# Antibody Fv mutants against a bacterial DUF4313 domain-containing protein

The starting design is an antibody Fv that sits on a bacterial DUF4313 domain-containing protein with both chains engaged.

Target sequence: MYYELQPLRIQAGWKVEYNNFSEYDIDEHGESDIHELNEDLLRLYNEKENLIIDLGWYPAYDANGNYILELFKNNEWGSPLERIISKSKTKIVNDIEKWVCYGFLEKYL

Starting design: VH: QVQLVQSGAEVKKPGASVKVSCKAFGYTFTDSIMHWVRQAPGQGLEWVGWIMAKNGLTRYAQKFQGRVTMTRDTSISTAYMELSRLRSDDTAVYYCARYDLILRKSGLDYWGQGTMVTVSS VL: DIQMTQSPSSVSASVGDRVTIACQASQSVFMRENWYQQRPGKAPQLLIYKASTLQSGVPSRFSGSGSGTDFTLTINSLQPEDFATYYCQQLLIGIATFGGGTKLEIK

Backbone model:
Amino acid sequence: MYYELQPLRIQAGWKVEYNNFSEYDIDEHGESDIHELNEDLLRLYNEKENLIIDLGWYPAYDANGNYILELFKNNEWGSPLERIISKSKTKIVNDIEKWVCYGFLEKYL
Amino acid sequence: QVQLVQSGAEVKKPGASVKVSCKAFGYTFTDSIMHWVRQAPGQGLEWVGWIMAKNGLTRYAQKFQGRVTMTRDTSISTAYMELSRLRSDDTAVYYCARYDLILRKSGLDYWGQGTMVTVSS
Amino acid sequence: DIQMTQSPSSVSASVGDRVTIACQASQSVFMRENWYQQRPGKAPQLLIYKASTLQSGVPSRFSGSGSGTDFTLTINSLQPEDFATYYCQQLLIGIATFGGGTKLEIK
Repeated sequence: MYYELQPLRIQAGWKVEYNNFSEYDIDEHGESDIHELNEDLLRLYNEKENLIIDLGWYPAYDANGNYILELFKNNEWGSPLERIISKSKTKIVNDIEKWVCYGFLEKYL
Repeated sequence: QVQLVQSGAEVKKPGASVKVSCKAFGYTFTDSIMHWVRQAPGQGLEWVGWIMAKNGLTRYAQKFQGRVTMTRDTSISTAYMELSRLRSDDTAVYYCARYDLILRKSGLDYWGQGTMVTVSS
Repeated sequence: DIQMTQSPSSVSASVGDRVTIACQASQSVFMRENWYQQRPGKAPQLLIYKASTLQSGVPSRFSGSGSGTDFTLTINSLQPEDFATYYCQQLLIGIATFGGGTKLEIK
């Protein structure tokens, strides 16, 4: 099955490093297209603030896995500022759109 | 002490098939993807594909699509690669290599010893 | 497909020298870049993953750098056991591509 990219409201200042985050949702489409759930779904980079938003599914290709959404500053991959673990695509989309906004990020700037 | 132990060398004629095994020790087999990589004599490394141990999902390099089949048997922690319609340029050492799904490394951290497959007329 | 172009294809050096090996991806692989060492007759061994993180047990004279498309492996103060072939590799979105290799030979 072919899926379009998930629409996201990304604020100015964020560069898309890569985007493989499709409209596939395991809760709606079932497990036949589980290859859509891999470690490399979305990465956003804010050069001014040296922030990275990273999204993957872990364990890759496993229906019992989860999305992991993380916020990093200054390439500190061992110490994320935020970390969300969820099976809910809706929650992940909402959190991405929240995290790109100044109002959310202010406490880390 | 992660270890990957592969089956022994094979000599085949053109048109035949070969099936190489890779038995895993020292870790939870179903927490990994097994990659297969080959190396022709005097040449570099060439990716063949992978199999997800838990669910059997596969991905093959385009070059091998239609000739390679990867399987596994989780009860004995063993992955298999079968290559069909062999030709002389399939002569190579075939390696299995582990991608750990839990540690979130970006590389293949443990490799089997290699299996030499020789295709000669 | 993402191509990995590795240079040089061979280098001659002496024990104690500093060697730098380059790898270029045809499109960004961000930090999904790895380095392997292969001694003659042996399987490859992971040296560096995520562009710059040393695998457990790898001596500190090895270092990796870069992101996106341009990556470098550096070996400071070569030792006799470092004479081998080195491969870069990308593993983005579950597809692997290796560079052509760099053979490091004793001068």

Numbering is sequential along each chain. Binder residues carry VH or VL; all others are the target's.

VH Ile33, Trp50, Met52 and Leu57 gather around the target's loop residue Tyr61, while VH Lys54 pairs with Asp62. VL Arg32 forms salt bridges with Glu39 and Asp40 in another loop, and VL Phe30 lies against the strand residues Glu17 and Arg43.

All structures and rankings here are computed predictions, not laboratory measurements. Each mutant is built on and compared with the baseline, the best design so far.

## VH arginine 59 to asparagine, VL phenylalanine 30 to arginine

This mutant ranks far lower than the start. In the baseline, VH Arg59 only grazes His35, while VL Phe30 rests on Glu17 and Arg43. The mutant cannot be placed reliably, so its contacts offer no explanation.

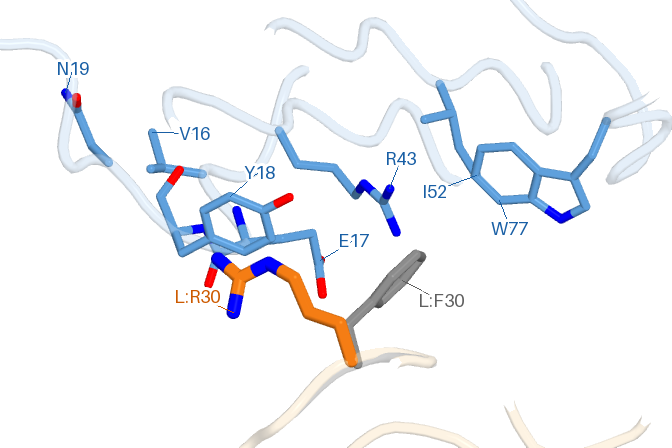
VL phenylalanine 30 (gray) to arginine (orange), overlaid on the baseline pose, with target residues including Glu17, Arg43 and Trp77 in blue. The close-ups each come from a single predicted structure, whose polar contacts are dashed; the description keeps to bonds found in a majority of the models.

## VH isoleucine 102 to leucine, VL phenylalanine 30 to arginine

The pair also ranks far lower, with no dependable pose. VH Ile102 has only marginal contact with Pro59 to lose. Suspicion falls on the shared VL Arg30, which might repel Arg43, although neither mutant isolates it.

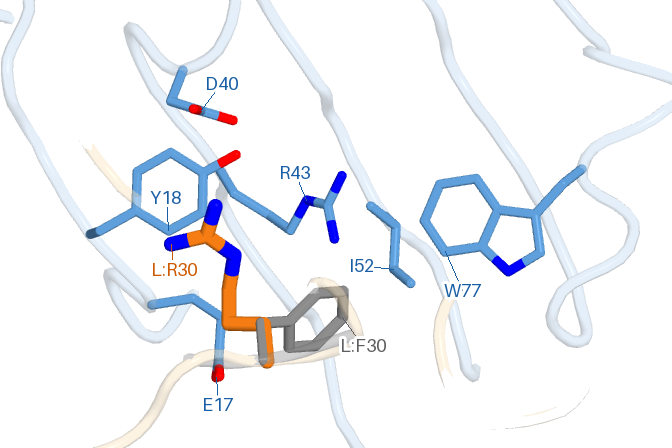
VL phenylalanine 30 to arginine, overlaid on the baseline pose near target Glu17, Tyr18 and Arg43.

## VL isoleucine 93 to asparagine

This mutation ranks far higher and becomes the baseline. Like isoleucine, VL Asn93 lies against Asn20 and bonds to Asp40 through its backbone, but it adds a hydrogen bond to Asn38. A small amide probably suits this polar patch better than a hydrocarbon. Nearby, VL Ser28 gains a hydrogen bond to Glu17, and VL Phe30 reaches Ile52.

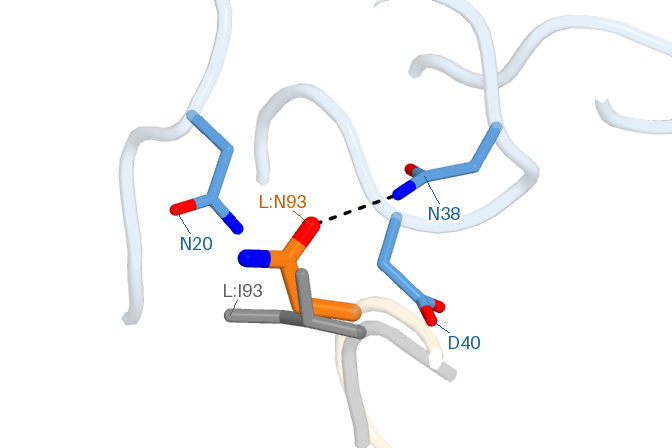
VL isoleucine 93 to asparagine, with target Asn20, Asn38 and Asp40.

## VH leucine 101 to glutamine, VL leucine 92 to aspartate, VL glycine 94 to aspartate

Together these rank far lower. In the baseline, VH Leu101 touches Ala60, VL Leu92 meets Tyr18 and Asp40, and VL Gly94 skims Asp40. New carboxylates beside that acid could be repelled, but the mutant's placement is too uncertain to tell.

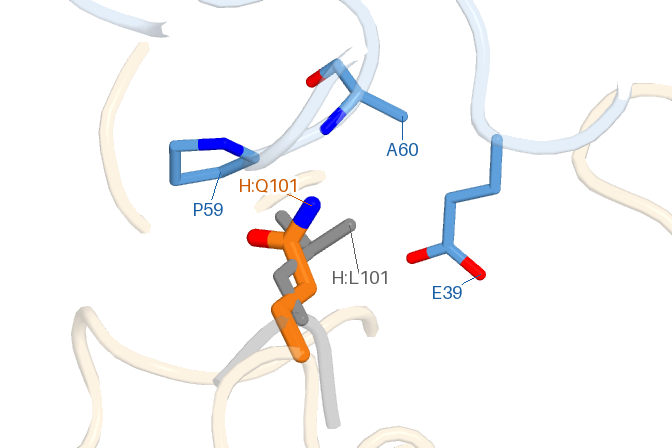
VH leucine 101 to glutamine, with target Glu39, Pro59 and Ala60.

## VH tryptophan 50 to leucine, VL asparagine 93 to glutamine

The mutant ranks far lower and has no trustworthy pose. It shrinks the VH side chain resting on Tyr61 and lengthens the VL amide that bonds to Asn38. Either change could be responsible.

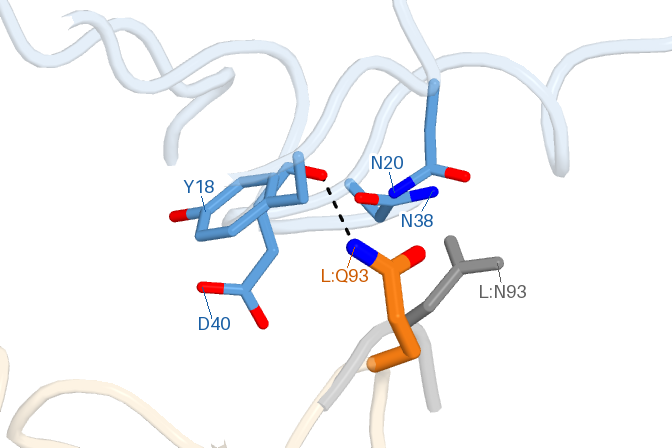
VL asparagine 93 to glutamine, with target Tyr18, Asn20, Asn38 and Asp40.

## VH tryptophan 50 to tyrosine

Tyrosine here ranks far lower. VH Trp50 presses its broad indole against Tyr61, and another aromatic ring is apparently not enough to replace it. The new contacts cannot be modelled with confidence.

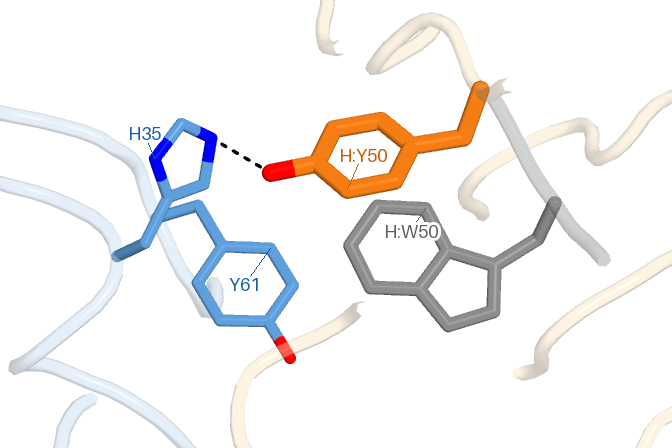
VH tryptophan 50 to tyrosine, beside target His35 and Tyr61.

## VL phenylalanine 30 to arginine, VL glycine 94 to glutamine

This combination ranks far lower. VL Arg30 forms a salt bridge with Glu17, and VL Gln94 bonds to Glu39 and touches Tyr61. However, the arginine sits near positively charged Arg43, the phenyl ring's contacts with Ile52 and Trp77 disappear, and VL Met31 leaves Trp77. The new polar contacts seem not to repay those costs.

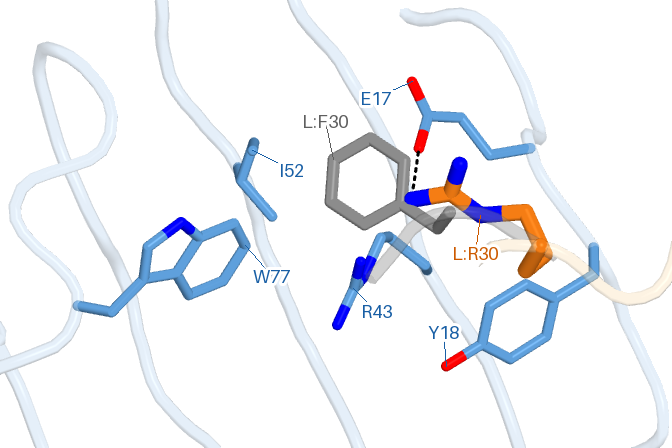
VL phenylalanine 30 to arginine, among target Glu17, Arg43, Ile52 and Trp77.

## VH leucine 101 to asparagine, VL methionine 31 to leucine, VL arginine 32 to lysine

The triple mutant ranks higher, and all three mutations carry forward. VH Asn101 replaces nonpolar contact with Ala60 by a hydrogen bond to its backbone. VL Lys32 keeps the salt bridges to Glu39 and Asp40, while VL Leu31 loses touch with Trp77. The new bond may explain the gain, but it is not tested alone.

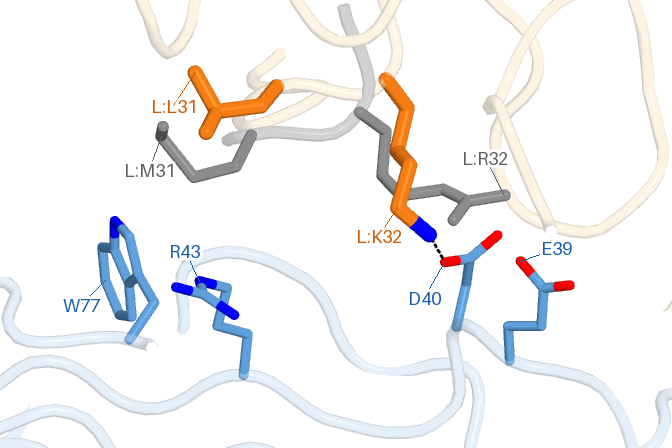
VL arginine 32 to lysine and methionine 31 to leucine, with target Glu39, Asp40 and Trp77.

## VH methionine 52 to valine, VH asparagine 101 to leucine, VL phenylalanine 30 to arginine

These rank lower than the new baseline. VH Val52 keeps Tyr61 but no longer reaches Asp62, and VH Leu101 gives up the bond to Ala60. VL Arg30 again pairs with Glu17 while crowding Arg43 and leaving Trp77. Any of these losses may contribute.

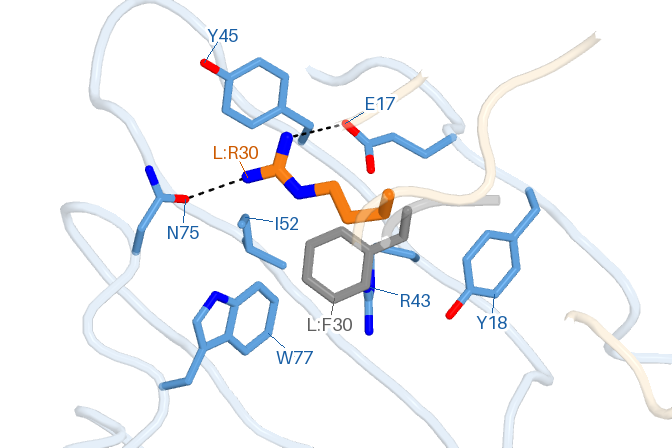
VL phenylalanine 30 to arginine, near target Glu17, Arg43 and Trp77.

## VH methionine 52 to valine, VL phenylalanine 30 to arginine, VL lysine 32 to arginine

This set ranks far lower. VL Arg32 preserves the salt bridges to Glu39 and Asp40, but VH Val52 loses Asp62, VL Arg30 loses Trp77 and brings its charge near Arg43, and VL Ser28 leaves Glu17. The contacts do not clearly explain why the drop exceeds the previous one.

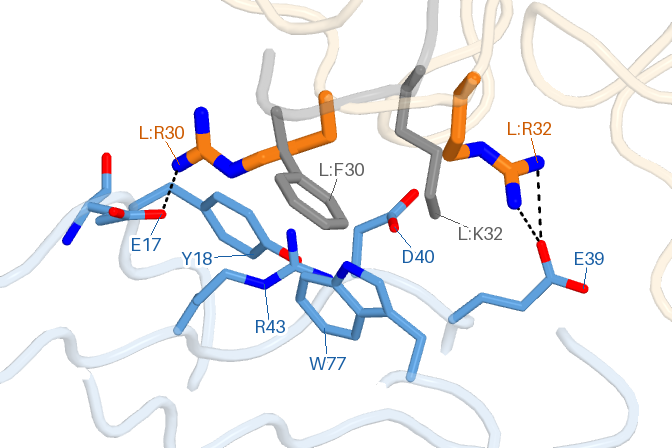
VL phenylalanine 30 and lysine 32, each to arginine, with target Glu17, Glu39, Asp40 and Arg43.

## VH asparagine 55 to aspartate, VH arginine 104 to tyrosine

The double mutant ranks far lower. VH Asp55 loses the hydrogen bond to the Tyr61 backbone, plausibly because aspartate lacks the amide's donor. VH Tyr104 keeps Tyr58 but trades Glu39 for Pro59, and VL Lys32 loses its bridge to Glu39. Both mutations make the binder less positive, which probably suits this acidic surface poorly.

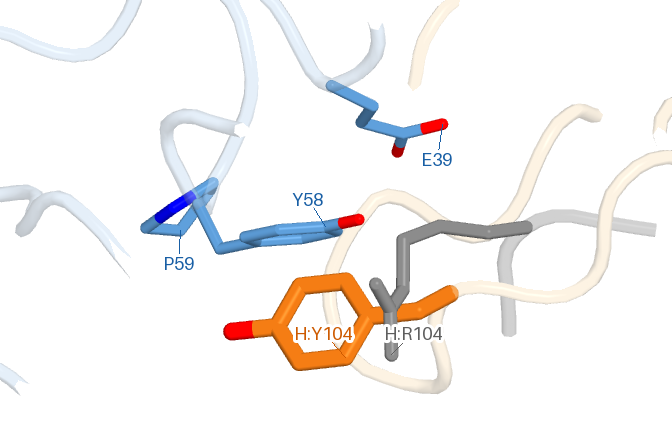
VH arginine 104 to tyrosine, with target Glu39, Tyr58 and Pro59.

## VL phenylalanine 30 to tyrosine, VL leucine 92 to phenylalanine, VL asparagine 93 to leucine

The result ranks lower. VL Tyr30 shifts from Arg43 and Trp77 to Glu17 and Tyr18, while VL Phe92 keeps leucine's partners. VL Leu93 cannot make the baseline's hydrogen bonds to Asn20 and Asn38, a likely cost given the earlier advantage of asparagine over isoleucine.

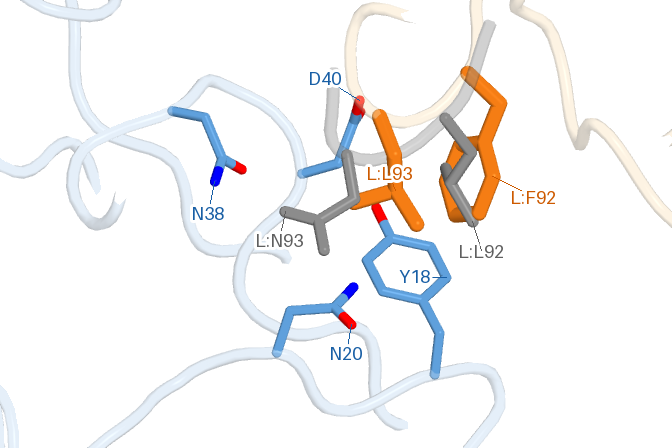
VL asparagine 93 to leucine and leucine 92 to phenylalanine, with target Tyr18, Asn20, Asn38 and Asp40.

## VL phenylalanine 30 to tryptophan

Tryptophan ranks about level, so the baseline keeps phenylalanine. The larger ring retains Arg43 and Trp77 and also covers Glu17 and Tyr18. There seems to be room for it, with no predicted benefit.

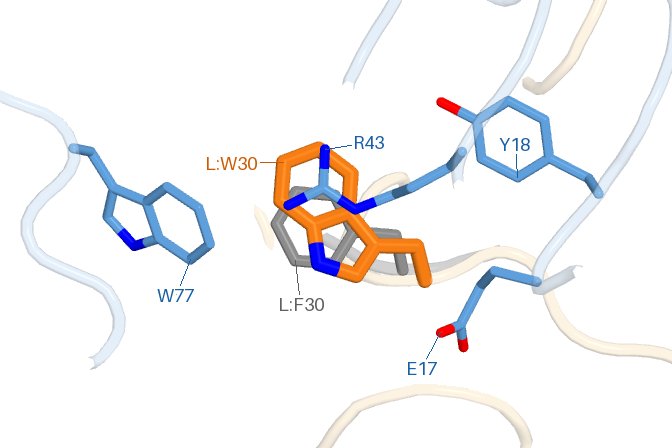
VL phenylalanine 30 to tryptophan, among target Glu17, Tyr18, Arg43 and Trp77.

## VL asparagine 93 to glutamine

On its own, this mutation ranks lower. VL Gln93 still bonds to Asn20 and Asp40 but misses Asn38, suggesting that the amide's reach matters. VL Ser28 also loses Glu17, and VL Phe30 moves off Trp77.

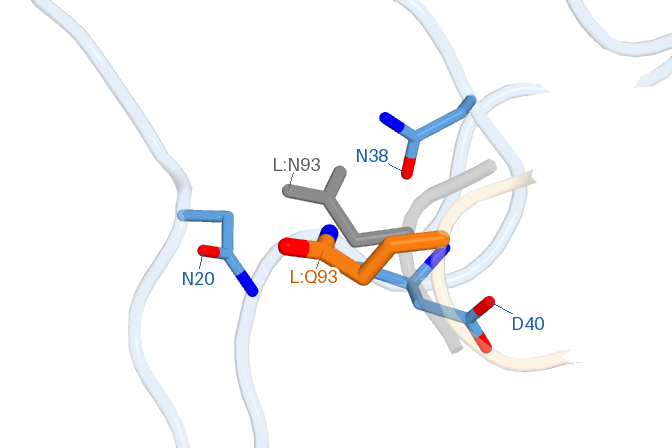
VL asparagine 93 to glutamine, beside target Asn20, Asn38 and Asp40.

## VL valine 29 to alanine, VL lysine 32 to arginine

The pair ranks higher and becomes the baseline. Where valine has no stable contact, VL Ala29 touches Tyr18 and bonds to Glu17 through its backbone. VL Gln27 gains a bond to the Glu17 backbone, and VL Leu31 meets Trp77. VL Arg32 bridges only to Asp40 and lies near Arg43. Alanine may let the loop settle closer, though the two effects are not separated.

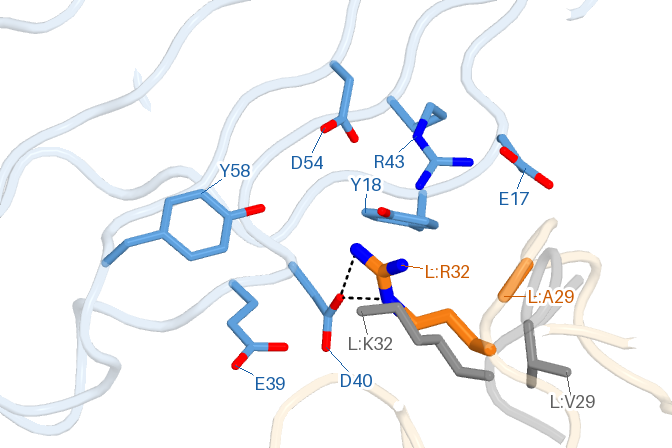
VL lysine 32 to arginine and valine 29 to alanine, with target Glu17, Tyr18, Asp40 and Arg43.

## VH tryptophan 50 to isoleucine

Isoleucine ranks lower. It still touches Tyr61, but VH Leu57 no longer does. The bulky indole may help organize the cluster around that tyrosine.

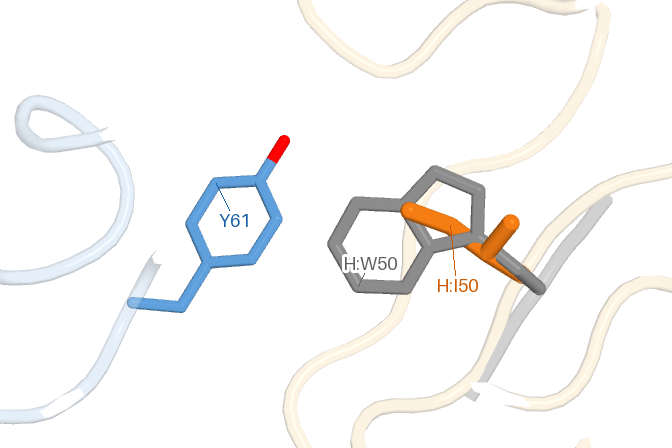
VH tryptophan 50 to isoleucine, against target Tyr61.

## The resulting design and what the target wants

The best design ranks far higher than the start and has a confidently predicted interface. It carries VH leucine 101 to asparagine, VL valine 29 to alanine, VL methionine 31 to leucine and VL isoleucine 93 to asparagine. VL position 32 is back to arginine.

Final design: VH: QVQLVQSGAEVKKPGASVKVSCKAFGYTFTDSIMHWVRQAPGQGLEWVGWIMAKNGLTRYAQKFQGRVTMTRDTSISTAYMELSRLRSDDTAVYYCARYDNILRKSGLDYWGQGTMVTVSS VL: DIQMTQSPSSVSASVGDRVTIACQASQSAFLRENWYQQRPGKAPQLLIYKASTLQSGVPSRFSGSGSGTDFTLTINSLQPEDFATYYCQQLLNGIATFGGGTKLEIK

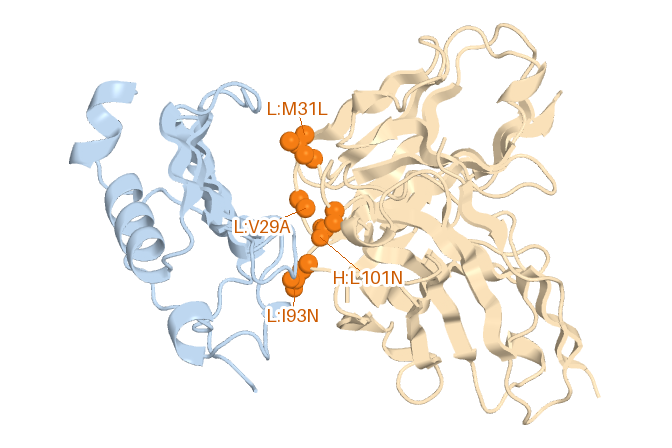
The final complex, with the target pale blue, the binder pale orange and side chains that differ from the start as orange spheres.

On VH, the predictions favor a nonpolar cluster around Tyr61, formed by VH Ile33, Trp50, Met52 and Leu57, with tryptophan preferred over every replacement tried. Around it, the best design places the amides of VH Asn55 and Asn101 on the target's backbone, and basic VH Lys54 and Arg104 beside Asp62 and Glu39, though none of these four is tested alone.

On VL, the clearest predicted preference is for VL Asn93, the only residue tried there that bonds to Asn38. Phenylalanine or tryptophan suits VL position 30 beside Trp77, and either lysine or arginine at VL position 32 pairs with Asp40. Small VL Ala29, near Glu17 and Tyr18, is favored together with VL Arg32.

The predictions disfavor a longer or nonpolar side chain at VL position 93. They also disfavor combinations that put arginine at VL position 30, close to Arg43, or add acids near the target's acidic loops.